Researcher: The target is a yippee-like protein, or possibly one domain of it, and the binder is a 68-residue minibinder.

Target sequence: MSSEAYKMLVCKNCRTLLANEINIESKTFHGQSGPAVLITRVHNITVAKPTQRWMVTGCHVIRWVSCAGCKSAVGWTYVAVDDERQKYKLGKFVLETEQLEKIRPPPLVDCAVY

Starting binder: QIKLTKKEKEAQKELAKEAEKLGIHDIPLEEVRGYVRAMAEGKDYEKALEDFKKYLEKVKKEIEEANQ

Structure prediction before any mutation:
Amino acid sequence: MSSEAYKMLVCKNCRTLLANEINIESKTFHGQSGPAVLITRVHNITVAKPTQRWMVTGCHVIRWVSCAGCKSAVGWTYVAVDDERQKYKLGKFVLETEQLEKIRPPPLVDCAVY
Amino acid sequence: QIKLTKKEKEAQKELAKEAEKLGIHDIPLEEVRGYVRAMAEGKDYEKALEDFKKYLEKVKKEIEEANQ
Repeated sequence: MSSEAYKMLVCKNCRTLLANEINIESKTFHGQSGPAVLITRVHNITVAKPTQRWMVTGCHVIRWVSCAGCKSAVGWTYVAVDDERQKYKLGKFVLETEQLEKIRPPPLVDCAVY
Repeated sequence: QIKLTKKEKEAQKELAKEAEKLGIHDIPLEEVRGYVRAMAEGKDYEKALEDFKKYLEKVKKEIEEANQ
């Protein structure tokens, strides 16, 4: 067996699918309560209105992100930054690892060729 | 809602340098406001900076453990 499939990231509280590990861009982020990941694509979330937030690295505008299934807070997304070095974050999501559970995806269908 | 005095902004920038050295991204400033305030007041500057560096080593370990 050559490799394992990427795991799915689900809401810890209600197990709603939120992301796939393949879309994690960085694992060196830290949220309010612990480690977090920067992710390029998420699912089944709601966002709050934009709000200003200071990070150690400077002033940002973010939108808080919640699970659409249970409304648990799971992270935030970046709307604006105050430094060129931070622009890579725009439009991406931070999800706090403590709010997530990893599960294996269901098996894929093996389609036959004619 | 966070407003920083001039001395607090100077402290924030110093903390940013330390986090950048370790490649740790986007700790919310609320989590470290005690260090910022102590550094801005000046009386405990070096102690507060040293305590922040210890906090960063803890964060680095948490990230490494989460990624194993």

What is the site like?

Modeller: The target offers two stretches of strand and loop, K27 to P35 and R53 to T57, along with Y78, R85 and K89. The binder lays its loop at positions 25 to 28 between those stretches, with helices on either side. Structures and outcomes here are all computed, by comparing predicted interfaces, and none is measured. Each candidate is judged against the template, the best design so far.

Researcher: Binder L29 lies against target W54, M55 and V56, and shares a backbone hydrogen bond with W54. What does L to Y at position 29 do?

Modeller: It is predicted to bind worse. Tyrosine keeps its W54 contacts but leaves M55 and V56, while binder I2 and L4 lose their hold on W54. The polar-tipped ring may fit this greasy patch poorly.

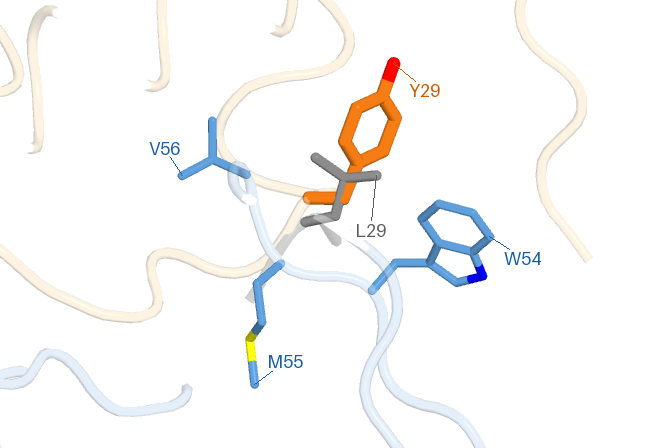
L to Y at position 29 beside target W54, M55 and V56, with the old side chain gray, the new one orange and target residues blue. Each close-up shows one of several predicted models, with close polar atoms joined by dashes; the text goes by what most predictions agree on, which may be fewer bonds.

Researcher: Binder R33 has no lasting contact with the target. What about R to V at position 33?

Modeller: That scores below the template. Valine makes no contact either, yet binder I2 and L4 come off target W54. Any effect seems indirect, perhaps because valine suits a helix poorly.

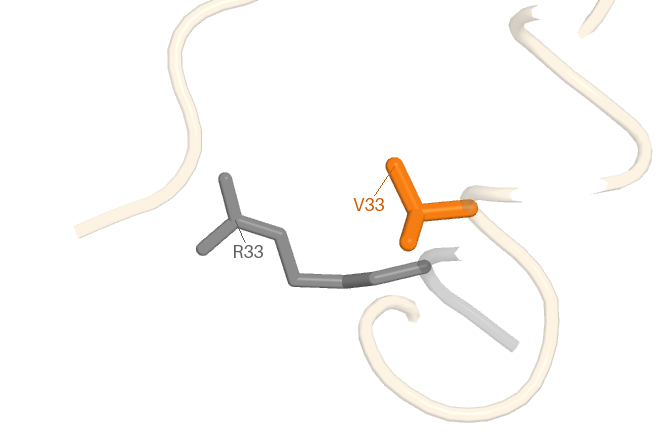
R to V at position 33, with no target residue near enough to draw.

Researcher: Take A to N at position 16 with E to K at position 30. The alanine touches target V56, and the glutamate forms a salt bridge with target R53.

Modeller: The pair is a predicted loss. Asparagine reaches target V56 and T57, lysine finds no partner, and binder L29 slips off V56. Either mutation could be responsible.

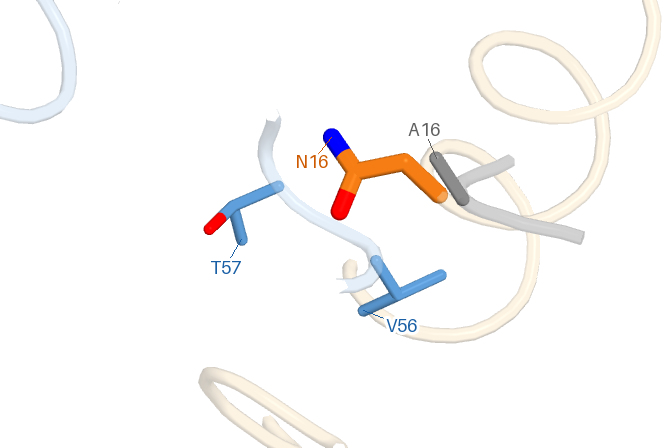
A to N at position 16, with target V56 and T57.

Researcher: Binder I27 rests on target V56 and bonds to its backbone, while binder A66 touches target P35. How do I to F at position 27 and A to S at position 66 fare?

Modeller: This candidate is expected to be a stronger binder and becomes the template. Phenylalanine keeps the V56 contacts and adds target H30, serine stays on P35, and binder H25 gains hydrogen bonds to target S26 and T28. The wider coverage may help, but neither mutation can claim the credit alone.

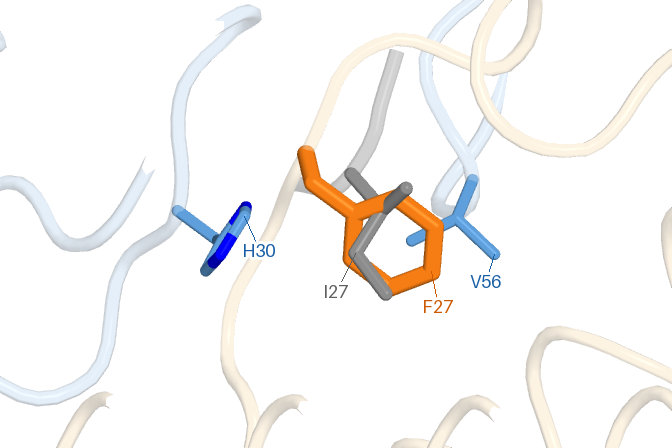
I to F at position 27, with target H30 and V56.

Researcher: What about K to Q at position 3 and Q to M at position 12? The lysine has no stable contact; the glutamine touches target W54 and hydrogen-bonds to the V56 backbone.

Modeller: Together they are predicted to be damaging. Position 3 remains free. Methionine touches W54 and V56, but its side chain cannot replace the hydrogen bond, and binder H25 loses its bonds to target S26 and K89 and one to T28. Those polar losses may outweigh the added packing.

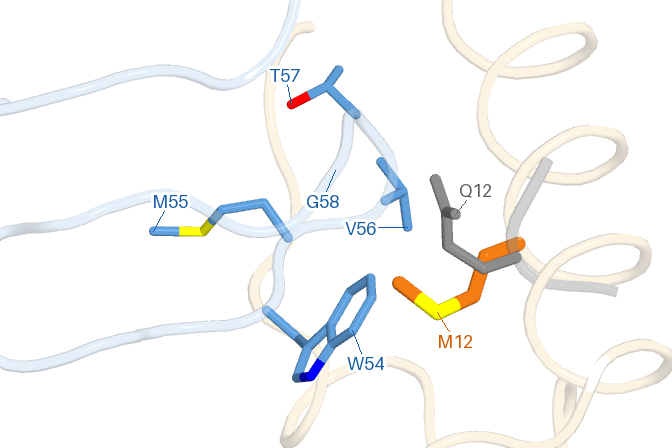
Q to M at position 12, with target W54 through G58.

Researcher: Suppose we combine L to D at position 29 with E to Y at position 62. The leucine covers target W54 to V56; the glutamate hydrogen-bonds to target H30 and touches P35.

Modeller: The prediction is weaker binding. Aspartate keeps only the backbone bond to W54, and tyrosine leans on H30 without the hydrogen bond or the P35 contact. A charge on a hydrophobic patch is plausibly costly, though both mutations give something up.

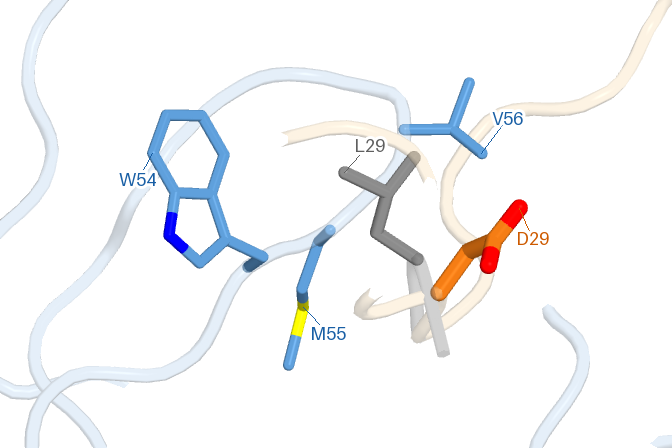
L to D at position 29, with target W54, M55 and V56.

Researcher: Binder H25 hydrogen-bonds to target S26 and T28, touches F29, and reaches K89 through its backbone. What happens with H to D at position 25?

Modeller: It is predicted to bind far better and is carried forward as the template. Aspartate keeps the S26, T28 and F29 contacts and drops the K89 bond, so the contacts alone don't explain the gain. A compact, negative hydrogen-bond acceptor may suit those two hydroxyls and the nearby positive K89.

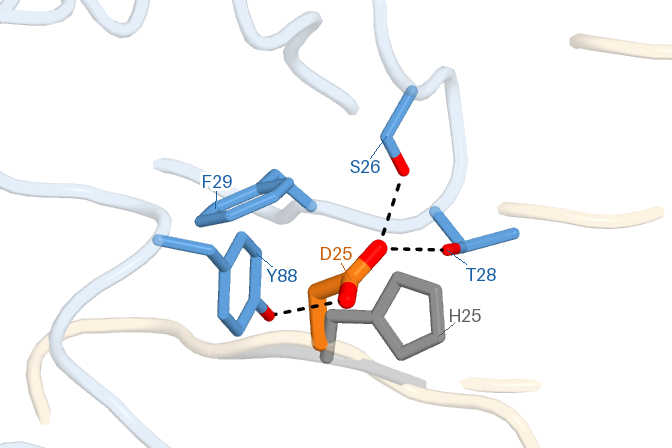
H to D at position 25, with target S26, T28, F29 and Y88.

Researcher: And D to E at position 26? That aspartate touches target F29 and M55, hydrogen-bonds to H30, T57 and Y78, and forms a salt bridge with K89.

Modeller: It scores below the template. Glutamate makes all the same contacts, but binder P28 leaves target M55. The extra carbon may strain the loop, given its present neighbours.

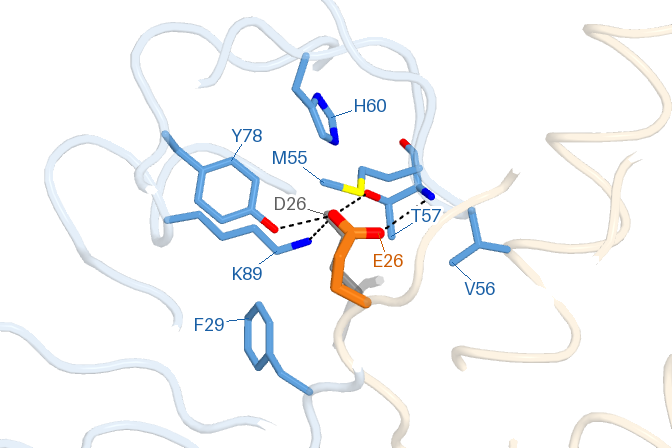
D to E at position 26, with target F29, M55, T57, Y78 and K89.

Researcher: Consider E to W at position 30 and V to S at position 59. The glutamate pairs with target R53, and the valine sits against target H30.

Modeller: That is expected to be a weaker binder. Tryptophan only grazes R53 and W54, while serine stays on H30 with less nonpolar surface. The lost salt bridge, the thinner packing or both could be the cause.

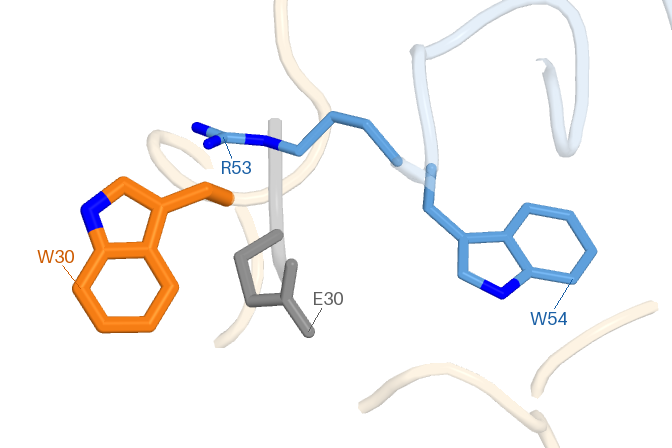
E to W at position 30, with target R53 and W54.

Researcher: What about E to Y at position 20 with L to F at position 29? The glutamate forms a salt bridge with target R85; the leucine now touches target V56 and bonds to the W54 backbone.

Modeller: They are predicted to be tolerated, with no gain, so the template stays. Tyrosine spreads over target T57, R85, Q86 and Y88, hydrogen-bonding to the last two, which may offset the lost bridge. Phenylalanine keeps leucine's contacts, suggesting that a purely nonpolar ring can fit here.

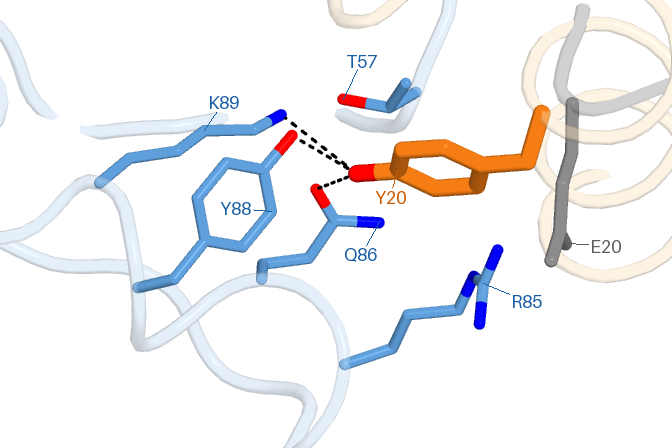
E to Y at position 20, with target T57, R85, Q86 and Y88.

Researcher: Binder P28 nestles against target G31, R53, M55 and W76, and binder E62 meets target H30 and P35. How do P to Y at position 28 and E to K at position 62 compare?

Modeller: They give a predicted loss. Tyrosine gains contacts with target H30, Q32 and W64, but binder L29 loses its backbone bond to W54 and binder E30 its salt bridge. Lysine keeps only P35. Proline may hold the loop in register, although the lost H30 bond at position 62 could also count.

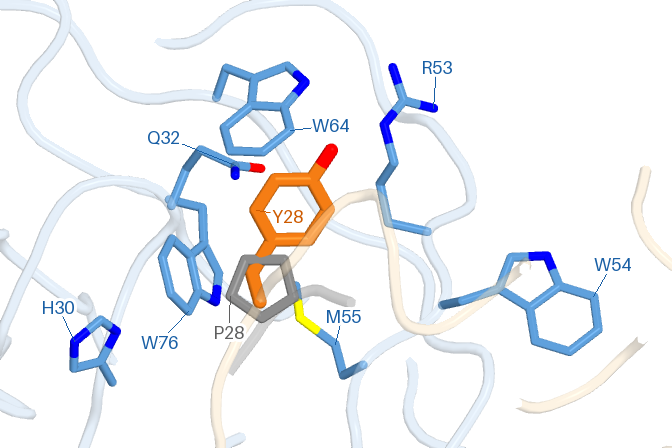
P to Y at position 28, with target H30, Q32, R53, M55, W64 and W76.

Researcher: Take D to S at position 25 with P to I at position 28. The aspartate holds target S26, T28 and F29, and the proline has the contacts just described.

Modeller: This candidate is predicted to bind worse. Serine keeps T28 and F29 but loses S26. Isoleucine touches target M55, W64 and W76, and binder L29 again loses its W54 bond. That repeat supports a shaping role for proline, though removing the charge may matter too.

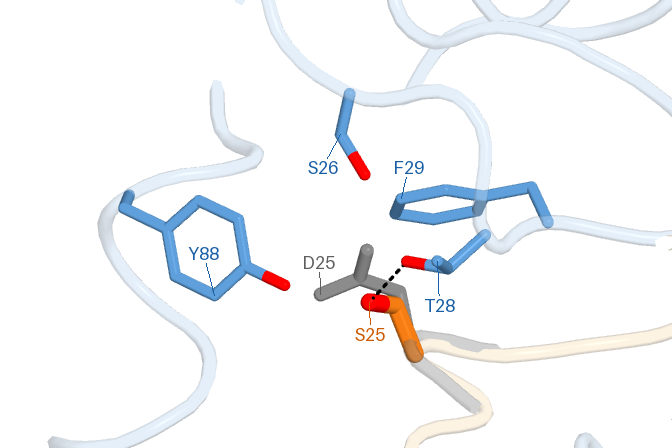
D to S at position 25, with target S26, T28, F29 and Y88.

Researcher: What of I to Y at position 2, where isoleucine touches target W54, plus E to Q at position 62, where glutamate meets target H30 and P35?

Modeller: It scores about level with the template, which is retained. Tyrosine stays on W54 and adds a backbone bond, and glutamine preserves both contacts. Position 62 may need hydrogen bonding more than charge.

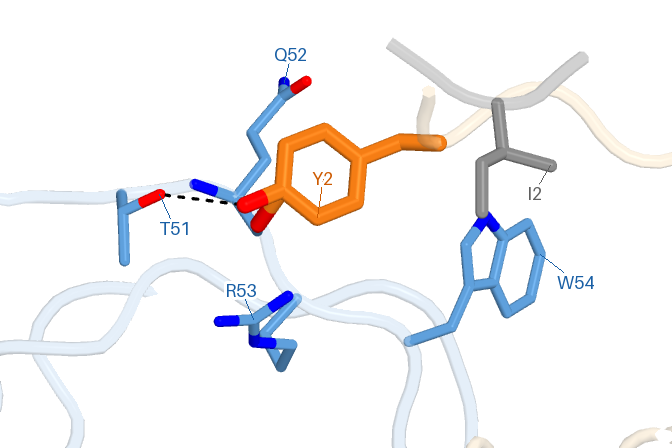
I to Y at position 2, with the old binder overlaid on the new pose beside target T51 through W54.

Researcher: How about D to G at position 26 and L to Y at position 29? The aspartate links target T57, Y78 and K89, among others; the leucine meets target W54 and V56.

Modeller: The predicted loss is large. Glycine merely brushes the site, tyrosine again leaves V56, and binder D25 takes over the K89 bridge while losing side-chain bonds to target S26 and T28. Tyrosine was unfavorable alone, but dismantling the polar network probably deepens the damage.

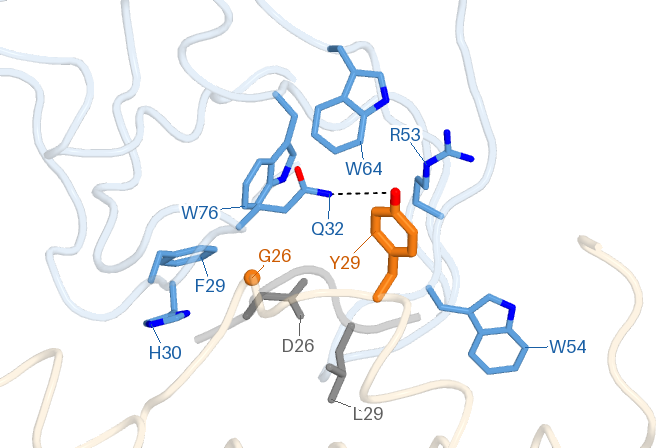
D to G at position 26 and L to Y at position 29, with target F29, H30, R53, W54 and W76.

Researcher: Consider E to R at position 30, where glutamate pairs with target R53, and R to F at position 33, which has no regular partner.

Modeller: Predicted binding is essentially unchanged, and the template stands. The new arginine just skims target Q32, and phenylalanine makes no lasting contact. The R53 bridge therefore looks dispensable, unless phenylalanine compensates in a way the contacts don't show.

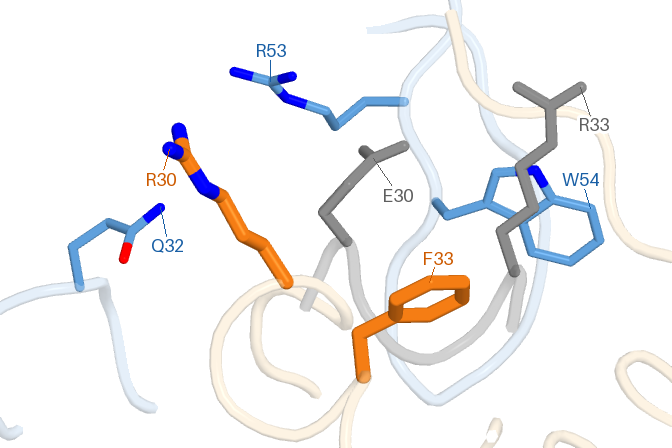
E to R at position 30 and R to F at position 33, with target Q32, R53 and W54.

Researcher: What about D to E at position 26 with R to A at position 33? The aspartate holds its network around target K89, and the arginine is off the interface.

Modeller: The combination is predicted to be damaging. Glutamate keeps the network and adds a bond to the target V56 backbone, alanine stays clear, and binder P28 leaves target M55. This resembles glutamate alone, so alanine offers no evident rescue.

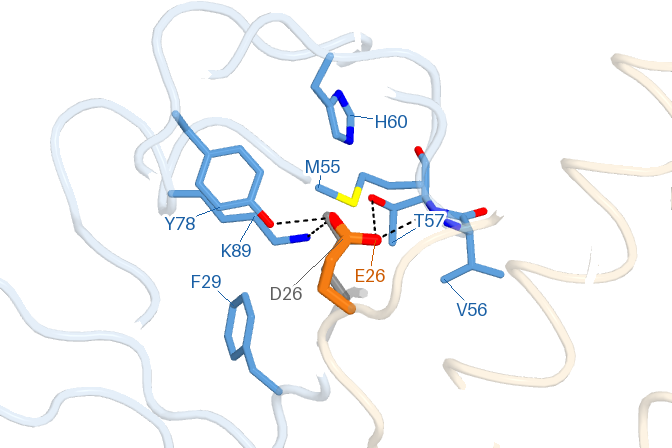
D to E at position 26, with target F29, M55, V56, T57, Y78 and K89.

Researcher: And D to E at position 26 with F to I at position 27? The aspartate has that same network; the phenylalanine touches target H30 and V56.

Modeller: That is predicted to be advantageous and becomes the template. Glutamate keeps the network, isoleucine holds V56 but releases H30, binder A16 returns to V56, and binder P28 stays on M55. Since glutamate scores below aspartate beside phenylalanine, the positions appear coupled: the smaller neighbour may leave room for the longer acid.

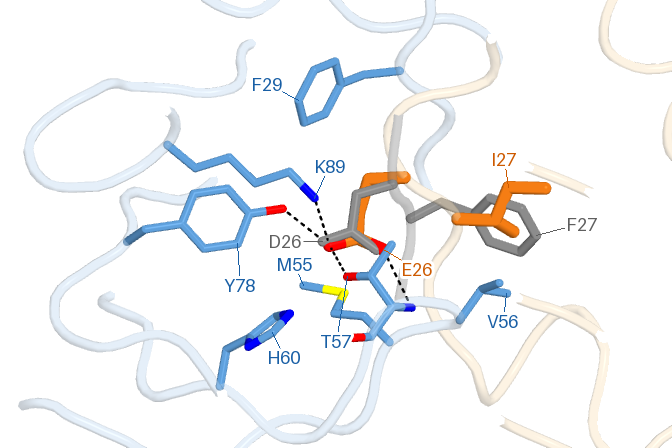
D to E at position 26 and F to I at position 27, with target F29, M55, V56, T57, Y78 and K89.

Researcher: Which design is best overall?

Modeller: That one, which is predicted to bind far better than the start, with a confidently modelled interface. It carries H to D at position 25, D to E at position 26 and A to S at position 66. Position 27 is back to isoleucine, and the serine's own contribution is unknown.

Final binder: QIKLTKKEKEAQKELAKEAEKLGIDEIPLEEVRGYVRAMAEGKDYEKALEDFKKYLEKVKKEIEESNQ

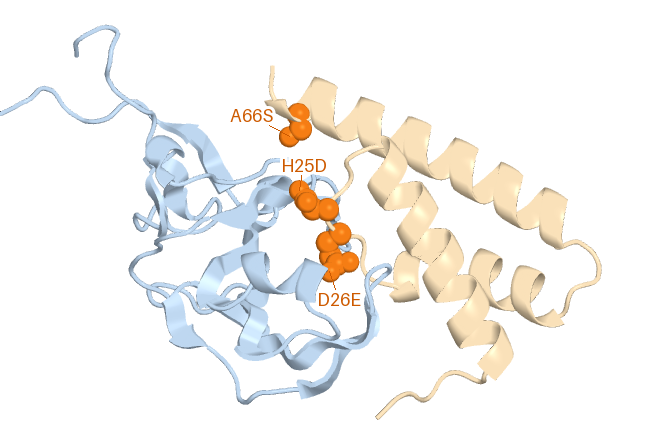
The final complex, with the target pale blue, the binder pale orange and side chains that differ from the start as orange spheres.

Researcher: So what does this target want from a binder?

Modeller: The predictions favor two acids in the binder's loop: aspartate at 25 for target S26, T28 and Y88, and glutamate at 26 for target T57, Y78 and K89, paired with isoleucine at 27. Proline at 28 and a nonpolar residue at 29, leucine or perhaps phenylalanine, go with intact backbone bonds to target W54 and V56. Hydrogen-bonding side chains appear useful at binder positions 12 and 62, facing target V56 and H30. The salt bridges from positions 20 and 30 seem more negotiable.

The predictions argue against tyrosine at 29, valine at 33, and glutamate at 26 beside phenylalanine. On evidence from paired mutations only, they also discourage glycine at 26, aspartate at 29 and replacing the proline, even when its substitute touches more of the target.